A binder for this DinB-like domain-containing protein from Paenibacillus faced a chemically mixed, mostly helical surface. Aromatic and aliphatic side chains lay among serines, asparagines, histidines and charged groups. The problem was to cover the nonpolar patches without leaving polar groups buried and unpaired.

Target sequence: MSNSFIFTWTARNRQNIQKYFENLPEEHRTTVPQGFNNNLHWQIGHIVTVTDGIVYGFAGKEPKLPKAYSEFFGPGTKPAEWNGEPPAWDEIIKVLNEQPEQLREVFADQLDTPVGKADNFAGAKVINDLLELNLSHESSHSGMINAMSRLLKQG

Starting minibinder, 77 residues: GEEEEEFYEKFFEAFQAFARFTFKAFKFLKKLAKEGGEDDDDLFSDEFFDDFNFMFYRFYLALKKFLEKNGFNFDFF

Co-folded model of the target and the binder:
Amino acid sequence: MSNSFIFTWTARNRQNIQKYFENLPEEHRTTVPQGFNNNLHWQIGHIVTVTDGIVYGFAGKEPKLPKAYSEFFGPGTKPAEWNGEPPAWDEIIKVLNEQPEQLREVFADQLDTPVGKADNFAGAKVINDLLELNLSHESSHSGMINAMSRLLKQG
Amino acid sequence: GEEEEEFYEKFFEAFQAFARFTFKAFKFLKKLAKEGGEDDDDLFSDEFFDDFNFMFYRFYLALKKFLEKNGFNFDFF
Repeated sequence: MSNSFIFTWTARNRQNIQKYFENLPEEHRTTVPQGFNNNLHWQIGHIVTVTDGIVYGFAGKEPKLPKAYSEFFGPGTKPAEWNGEPPAWDEIIKVLNEQPEQLREVFADQLDTPVGKADNFAGAKVINDLLELNLSHESSHSGMINAMSRLLKQG
Repeated sequence: GEEEEEFYEKFFEAFQAFARFTFKAFKFLKKLAKEGGEDDDDLFSDEFFDDFNFMFYRFYLALKKFLEKNGFNFDFF
């Protein structure tokens, strides 16, 4: 149950996300579809940024991503309020693809290790709980990406 | 303010409880499939991932509507 399954599932989901928008023109990456307040560029940035914060942060480790990620993609941000240039799409895609294996390298032998932060309002008791919580948050955004991509294809 | 922060924390906790329950159910179904001789690969189909992601998105939408109807901005998720 807590062996390599969670990391494989996360990696598979990262591939599935990219299928939703693989045939969209590049201009749609920054288009805000009707009914949303963000775009696909923000969405993929948000997924990797929150993964970094939830898993490494609650595990008591330093975030791996540059501060620009939290500044542009962190909770509560949106493209309409961006100041400056966010991390580039291709940079985020690279992180999206590499992050699941990086998580495995750090945490595969620690899945049952207690979470170090005492004020964990999410109810996570062990590292595996953080990985499951993160995948669930990511899955909500994966569904949003699918919906956004379908709207953008209709035009 | 302080009341709004407590409300968002409780909302986040409720979302996470739903996610934890759902993932436990999935682990149970995976265990049953393995006992039936099925390979884990069937659980990784594109269709299953789409359904899994759609379920979480629908739950998010329901919670978002409830929060916004009650006057809370839900832009930070």

Every structure and outcome here reflects a computational prediction of the interface, and none was measured in a laboratory. Each variant was made from the current lead, the best binder up to that point, and compared with it.

## Variant 1: F56Q

Binder Phe56, in helix 3, lay against target Ser136, Ser139 and Ser140. With F56Q, the binder was predicted to hold the target less firmly. Glutamine reached all three serines and hydrogen-bonded to two, which suggested that polar bonds here did not repay the loss of a broad ring.

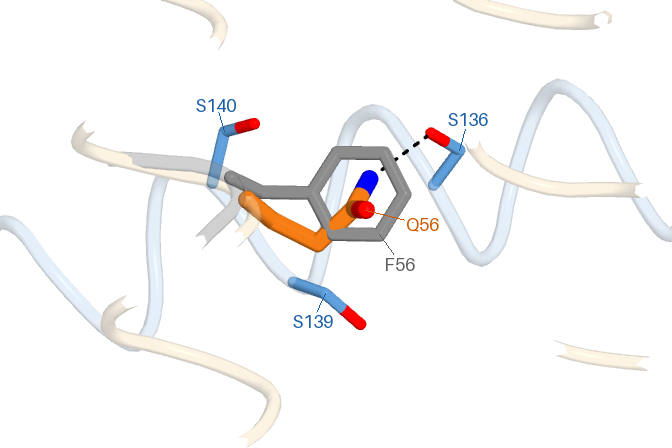
F56Q beside target Ser136, Ser139 and Ser140, with the old side chain gray, the new one orange and target residues blue. Each close-up shows one of several predicted models, with close polar atoms joined by dashes; the description keeps to bonds found in a majority of the models.

## Variant 2: D75R

Asp75, in the binder's terminal loop, hydrogen-bonded to target Asn37. In the presence of D75R, modelled binding appeared unaffected, and the mutation was not kept. Arginine instead formed a backbone-to-backbone bond with target Gly76, an interaction that needs no particular charge.

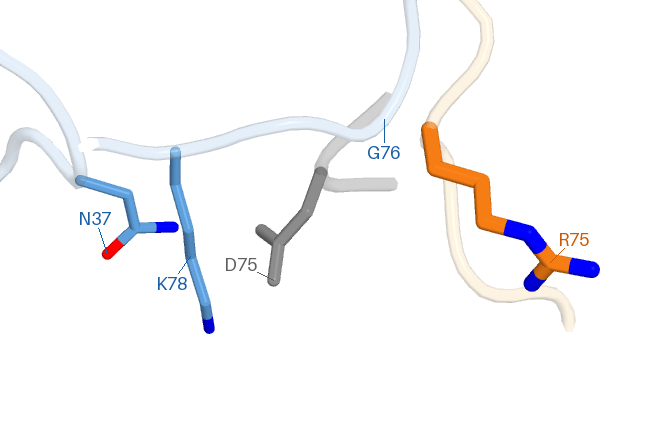
D75R with target Asn37, Gly76 and Lys78.

## Variant 3: K27R/L43I

Binder Lys27, in helix 1, formed a salt bridge with target Glu132, while Leu43, in binder helix 2, had no lasting target contact. The K27R/L43I variant was predicted to bind more tightly and became the current lead. Arg27 kept the bridge and also reached target Met1. That added contact may have helped, but neither mutation was tested alone.

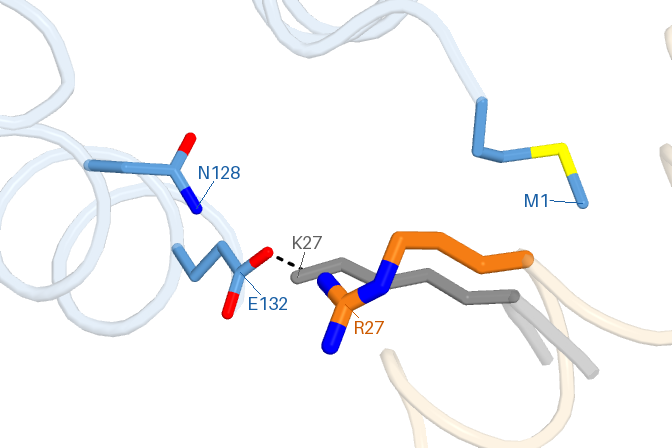
K27R with target Met1, Asn128 and Glu132.

## Variant 4: F23V

Binder Phe23, in helix 1, nestled among target Ile6, Trp9, Glu132 and Leu135. With F23V, the predicted hold was far weaker. Valine only grazed the target, probably because it was too short to fill this largely nonpolar patch.

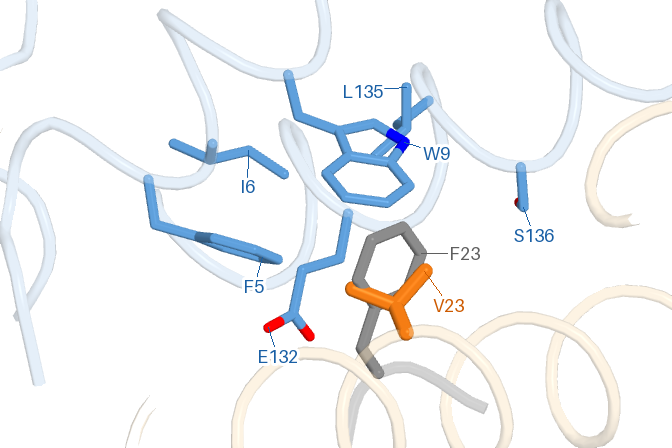
F23V with target Ile6, Trp9, Glu132 and Leu135.

## Variant 5: F56L

Binder Phe56 covered the three target serines and had a backbone hydrogen bond with Ser140. In the presence of F56L, computed binding appeared diminished. Leucine lost that bond and the contact with target Ser136, so hydrophobicity without the ring's reach seemed insufficient.

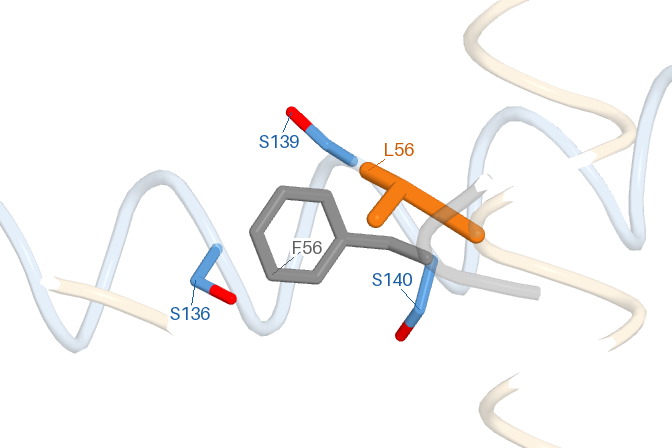
F56L with target Ser136, Ser139 and Ser140.

## Variant 6: F49M

Binder Phe49, in helix 3, touched target Trp9, Arg12, Asn13 and Asn16. The F49M variant was predicted to bind about as tightly as the current lead, which was retained. Flexible methionine met the same four residues, suggesting that an aromatic ring was unnecessary here.

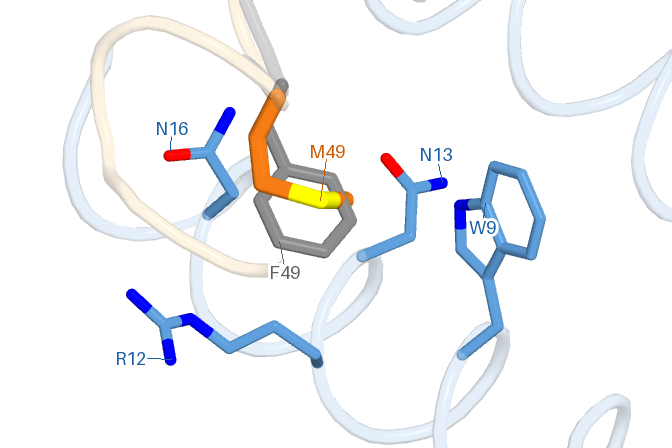
F49M with target Trp9, Arg12, Asn13 and Asn16.

## Variant 7: Q16G/F23L

In binder helix 1, Gln16 rested on target Ala122, and Phe23 occupied the patch beside target Trp9. With Q16G/F23L, the modelled binder held less firmly. Glycine made almost no contact, and leucine lost target Ile6 and Leu135. Either loss, or glycine's tendency to destabilize helices, could have been responsible.

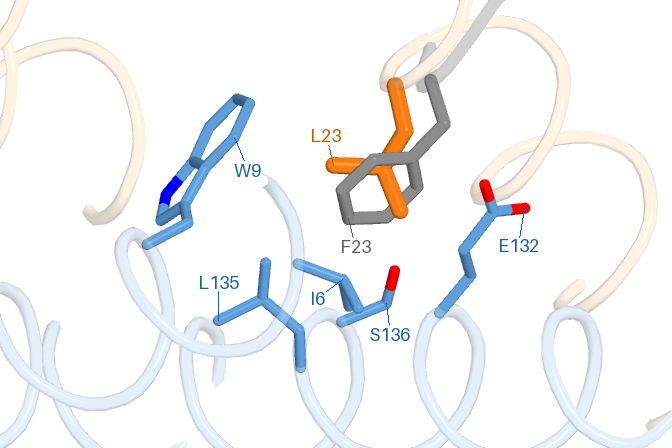
F23L with target Ile6, Trp9, Glu132 and Leu135.

## Variant 8: F49G

F49G removed the binder ring lying against target Trp9, Arg12, Asn13 and Asn16. Predicted binding appeared unaffected, and the current lead stood. Glycine hardly reached the target, but the binder shifted, bringing its Phe15 onto target Phe121 and Ala122. Such new contacts may have offset the loss.

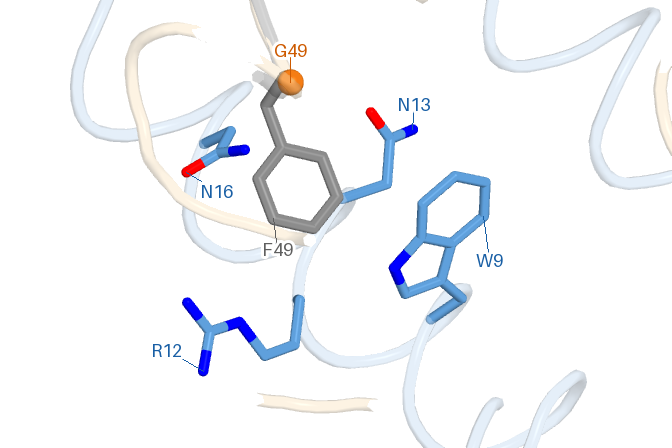
F49G with target Trp9, Arg12, Asn13 and Asn16.

## Variant 9: R27E/K31R

Binder Arg27 paired with target Glu132 and touched Met1, whereas binder Lys31 had no stable partner on the target. The R27E/K31R variant was expected to bind less tightly than the current lead. Glu27 set a negative charge near target Glu132, and Arg31 remained unengaged. Repulsion in place of a salt bridge was the likeliest cause, though it was not isolated.

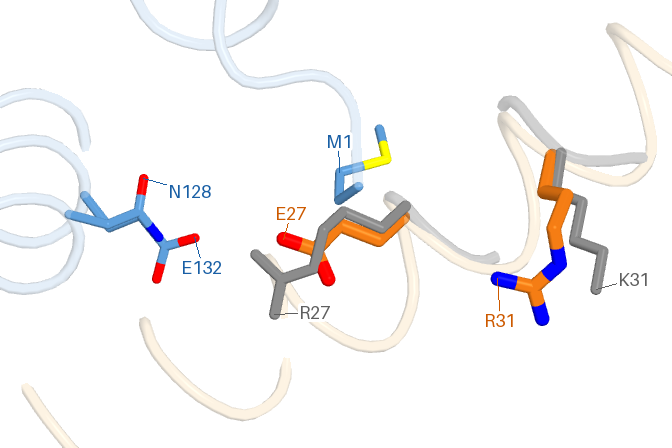
R27E/K31R with target Met1, Asn128 and Glu132.

## Variant 10: F56R

F56R replaced the binder ring spanning target Ser136, Ser139 and Ser140. The binder was predicted to hold far less firmly. It could not be placed reliably on the target, so no new contacts could be assigned. Burying a charge against neutral serines was a plausible penalty.

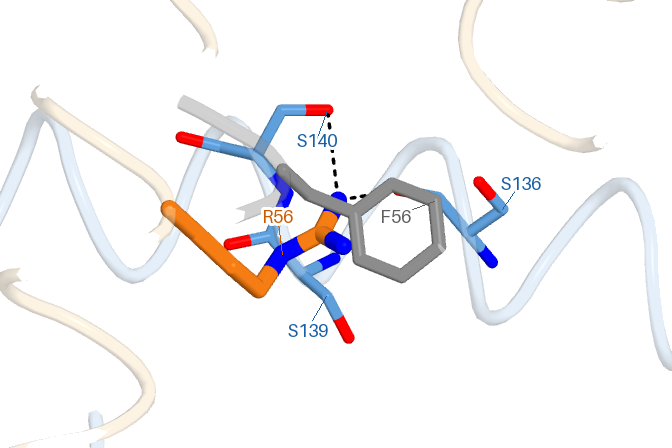
F56R with target Ser136, Ser139 and Ser140.

## Variant 11: K31R/F77K

Binder Lys31 lacked steady target contacts. The binder's terminal Phe77 lay on target His137, Ser140 and His141, with backbone bonds to His46 and His141. In the presence of K31R/F77K, modelled binding appeared greatly diminished. Lys77 kept those bonds but lay against target Trp42, Pro75 and Gly76, and the binder shifted. Since Arg31 still had no steady contact, lost ring packing seemed the likelier cause.

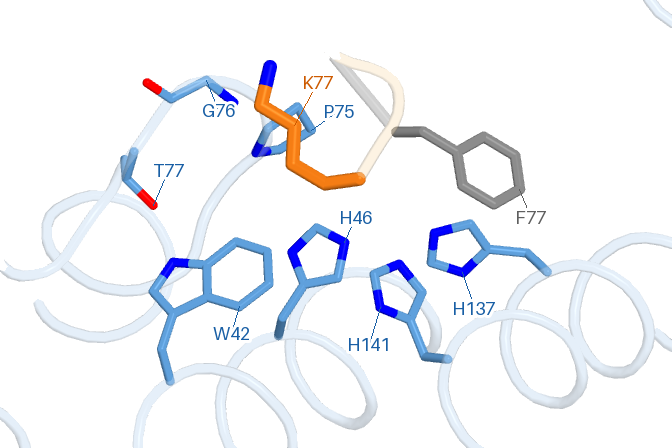
F77K with target Trp42, His46, Pro75, Gly76, His137 and His141.

## Variant 12: R27M/F77M

Binder Arg27 bridged to target Glu132, and binder Phe77 covered target His137, Ser140 and His141. The R27M/F77M variant was predicted to bind far less tightly than the current lead. Met27 touched target Met1 and Phe5 but could form no salt bridge, and Met77 retained only backbone bonds. Both losses may have contributed.

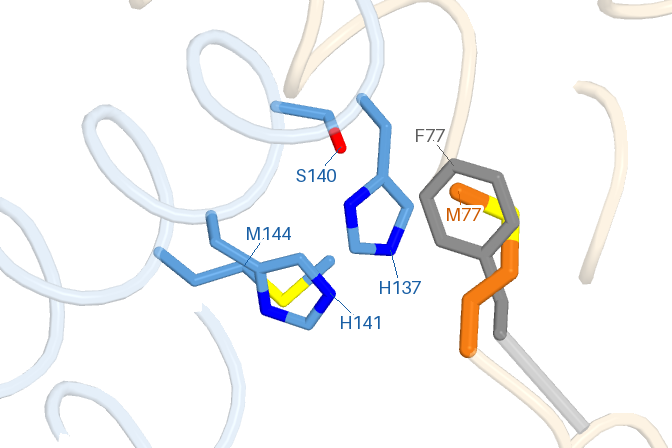
F77M with target His137, Ser140, His141 and Met144.

## Variant 13: F77L

F77L changed only the binder's terminal residue, whose ring lay on target His137, Ser140 and His141. The computed hold was less firm. Leucine merely brushed the histidines and lost the backbone bonds, suggesting that a flat aromatic face seated the terminus better.

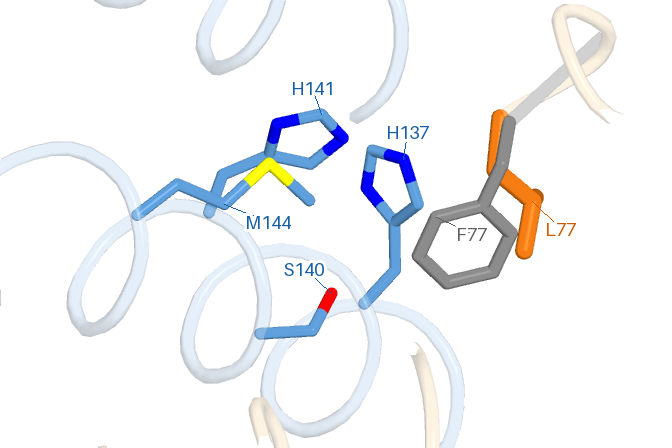
F77L with target His137, Ser140, His141 and Met144.

## Variant 14: F15E

Binder Phe15, in helix 1, contacted target Leu133, Ser136 and His137. In the presence of F15E, predicted binding appeared sharply diminished. No dependable arrangement of the complex emerged, perhaps because stripping water from a carboxylate beside a leucine was too costly.

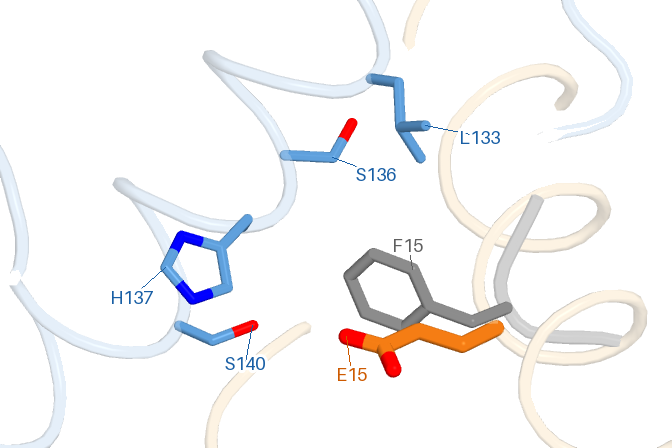
F15E, laid onto the earlier design's pose, with target Leu133, Ser136, His137 and Ser140.

## Variant 15: F59L

Binder Phe59, in helix 3, made no persistent contact with the target. The F59L variant was predicted to bind more tightly and became the current lead. Leu59 was equally unengaged, but the binder shifted. Its Phe15 moved to target Phe121, its Phe18 took over target Ser136 and His137, and its Phe23 left target Trp9. Altered packing within the binder may have repositioned helix 1, since no direct contact explained the gain.

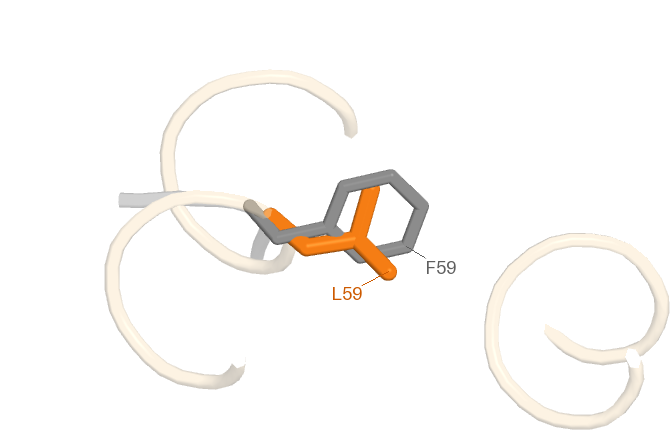
F59L, with no target residue near enough to be drawn.

## Variant 16: F49I

Binder Phe49 still touched target Trp9, Arg12, Asn13 and Asn16. With F49I, the binder was predicted to hold more firmly, and this variant became the current lead. Isoleucine kept only target Arg12 and Asn16, while binder Phe26 gained target Trp9. The smaller side chain may have let other residues settle more favorably.

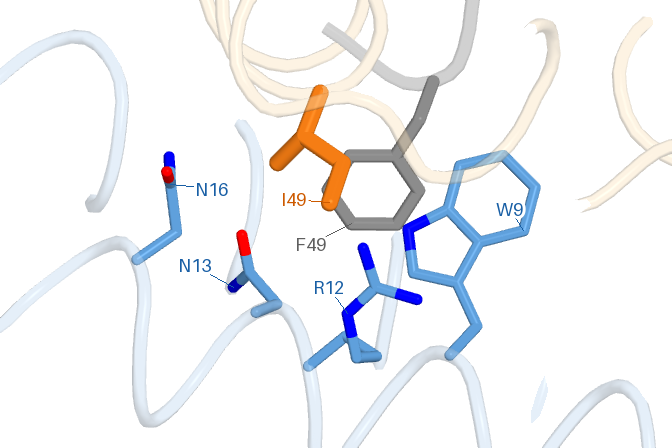
F49I with target Trp9, Arg12, Asn13 and Asn16.

## Variant 17: F76K

Binder Phe76, in the terminal loop, rested on target Pro75. In the presence of F76K, computed binding appeared greatly diminished. Lysine only skimmed target Pro75 and Gly76, and the binder shifted. Aromatic rings pack well against proline, and this pairing probably helped anchor the loop.

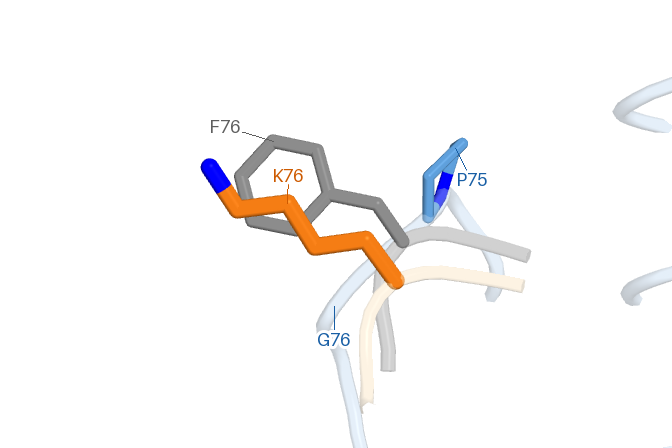
F76K with target Pro75 and Gly76.

## Variant 18: T22M/F23V

Binder Thr22, in helix 1, touched target Glu132 and Leu133 and hydrogen-bonded to Ser136. Binder Phe23 now lay on target Asp129 and Leu133. The T22M/F23V variant was predicted to bind far less tightly than the current lead. Met22 touched target Ser136 and His137 without the hydrogen bond, and Val23 exchanged target Asp129 for Glu132. Both changes may have loosened the helix's fit.

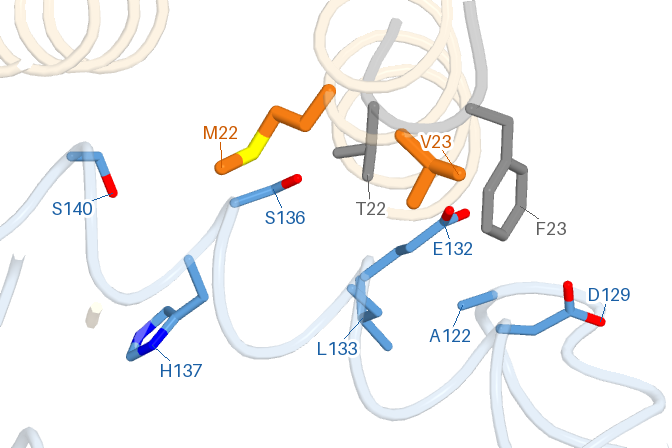
T22M/F23V with target Asp129, Glu132, Leu133, Ser136 and His137.

## Variant 19: T22M

T22M alone replaced the binder threonine bonded to target Ser136. The modelled binder held less firmly. Methionine found no lasting contact and the binder shifted, suggesting that a small hydroxyl-bearing residue fitted better. The decline was smaller than with T22M/F23V, implying that valine had added to that loss.

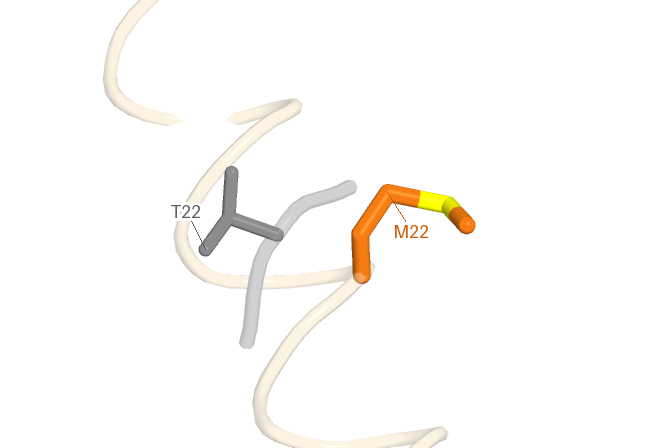
T22M, with the old binder laid onto the new pose and no target residue near enough to be drawn.

## What the target wants from a binder

The best design carried K27R/L43I/F49I/F59L and was predicted to bind far more tightly than the starting binder, with a confidently modelled interface.

Final sequence: GEEEEEFYEKFFEAFQAFARFTFKAFRFLKKLAKEGGEDDDDIFSDEFIDDFNFMFYRLYLALKKFLEKNGFNFDFF

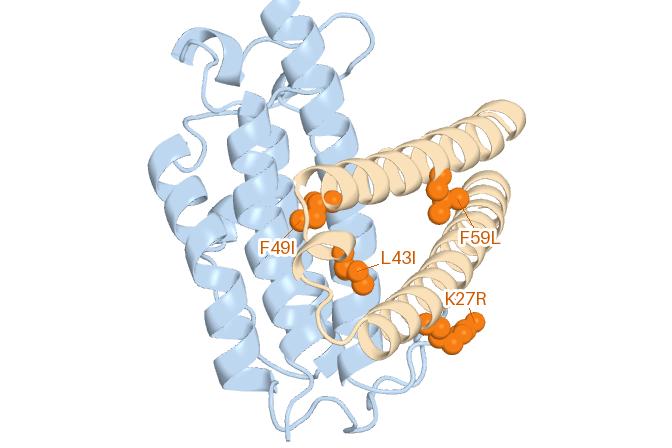
The final complex, with the target pale blue, the binder pale orange and side chains that differ from the start as orange spheres.

The predictions favored phenylalanine at binder position 56 over the target serines, at 77 against the histidines and at 76 against Pro75. In binder helix 1 they favored rings at 15 and 23 and, once the binder had shifted, threonine at 22 beside target Ser136. A positive partner for target Glu132 also seemed useful, a role filled by binder Arg27 earlier and Lys30 in the final model. Binder Phe26, Phe44, Phe48 and Phe52 surrounded target Trp9, and binder Asp50 and Asn53 supplied hydrogen bonds, although none of these was varied.

Binder positions 49 and 75 were more permissive, with isoleucine the best residue tried at 49, and leucine was preferred at 59, away from direct contact. The predictions argued against charges in place of the rings at 15, 56, 76 and probably 77, against smaller side chains at 23, 56 or 77, and, more tentatively, against an acidic residue facing target Glu132.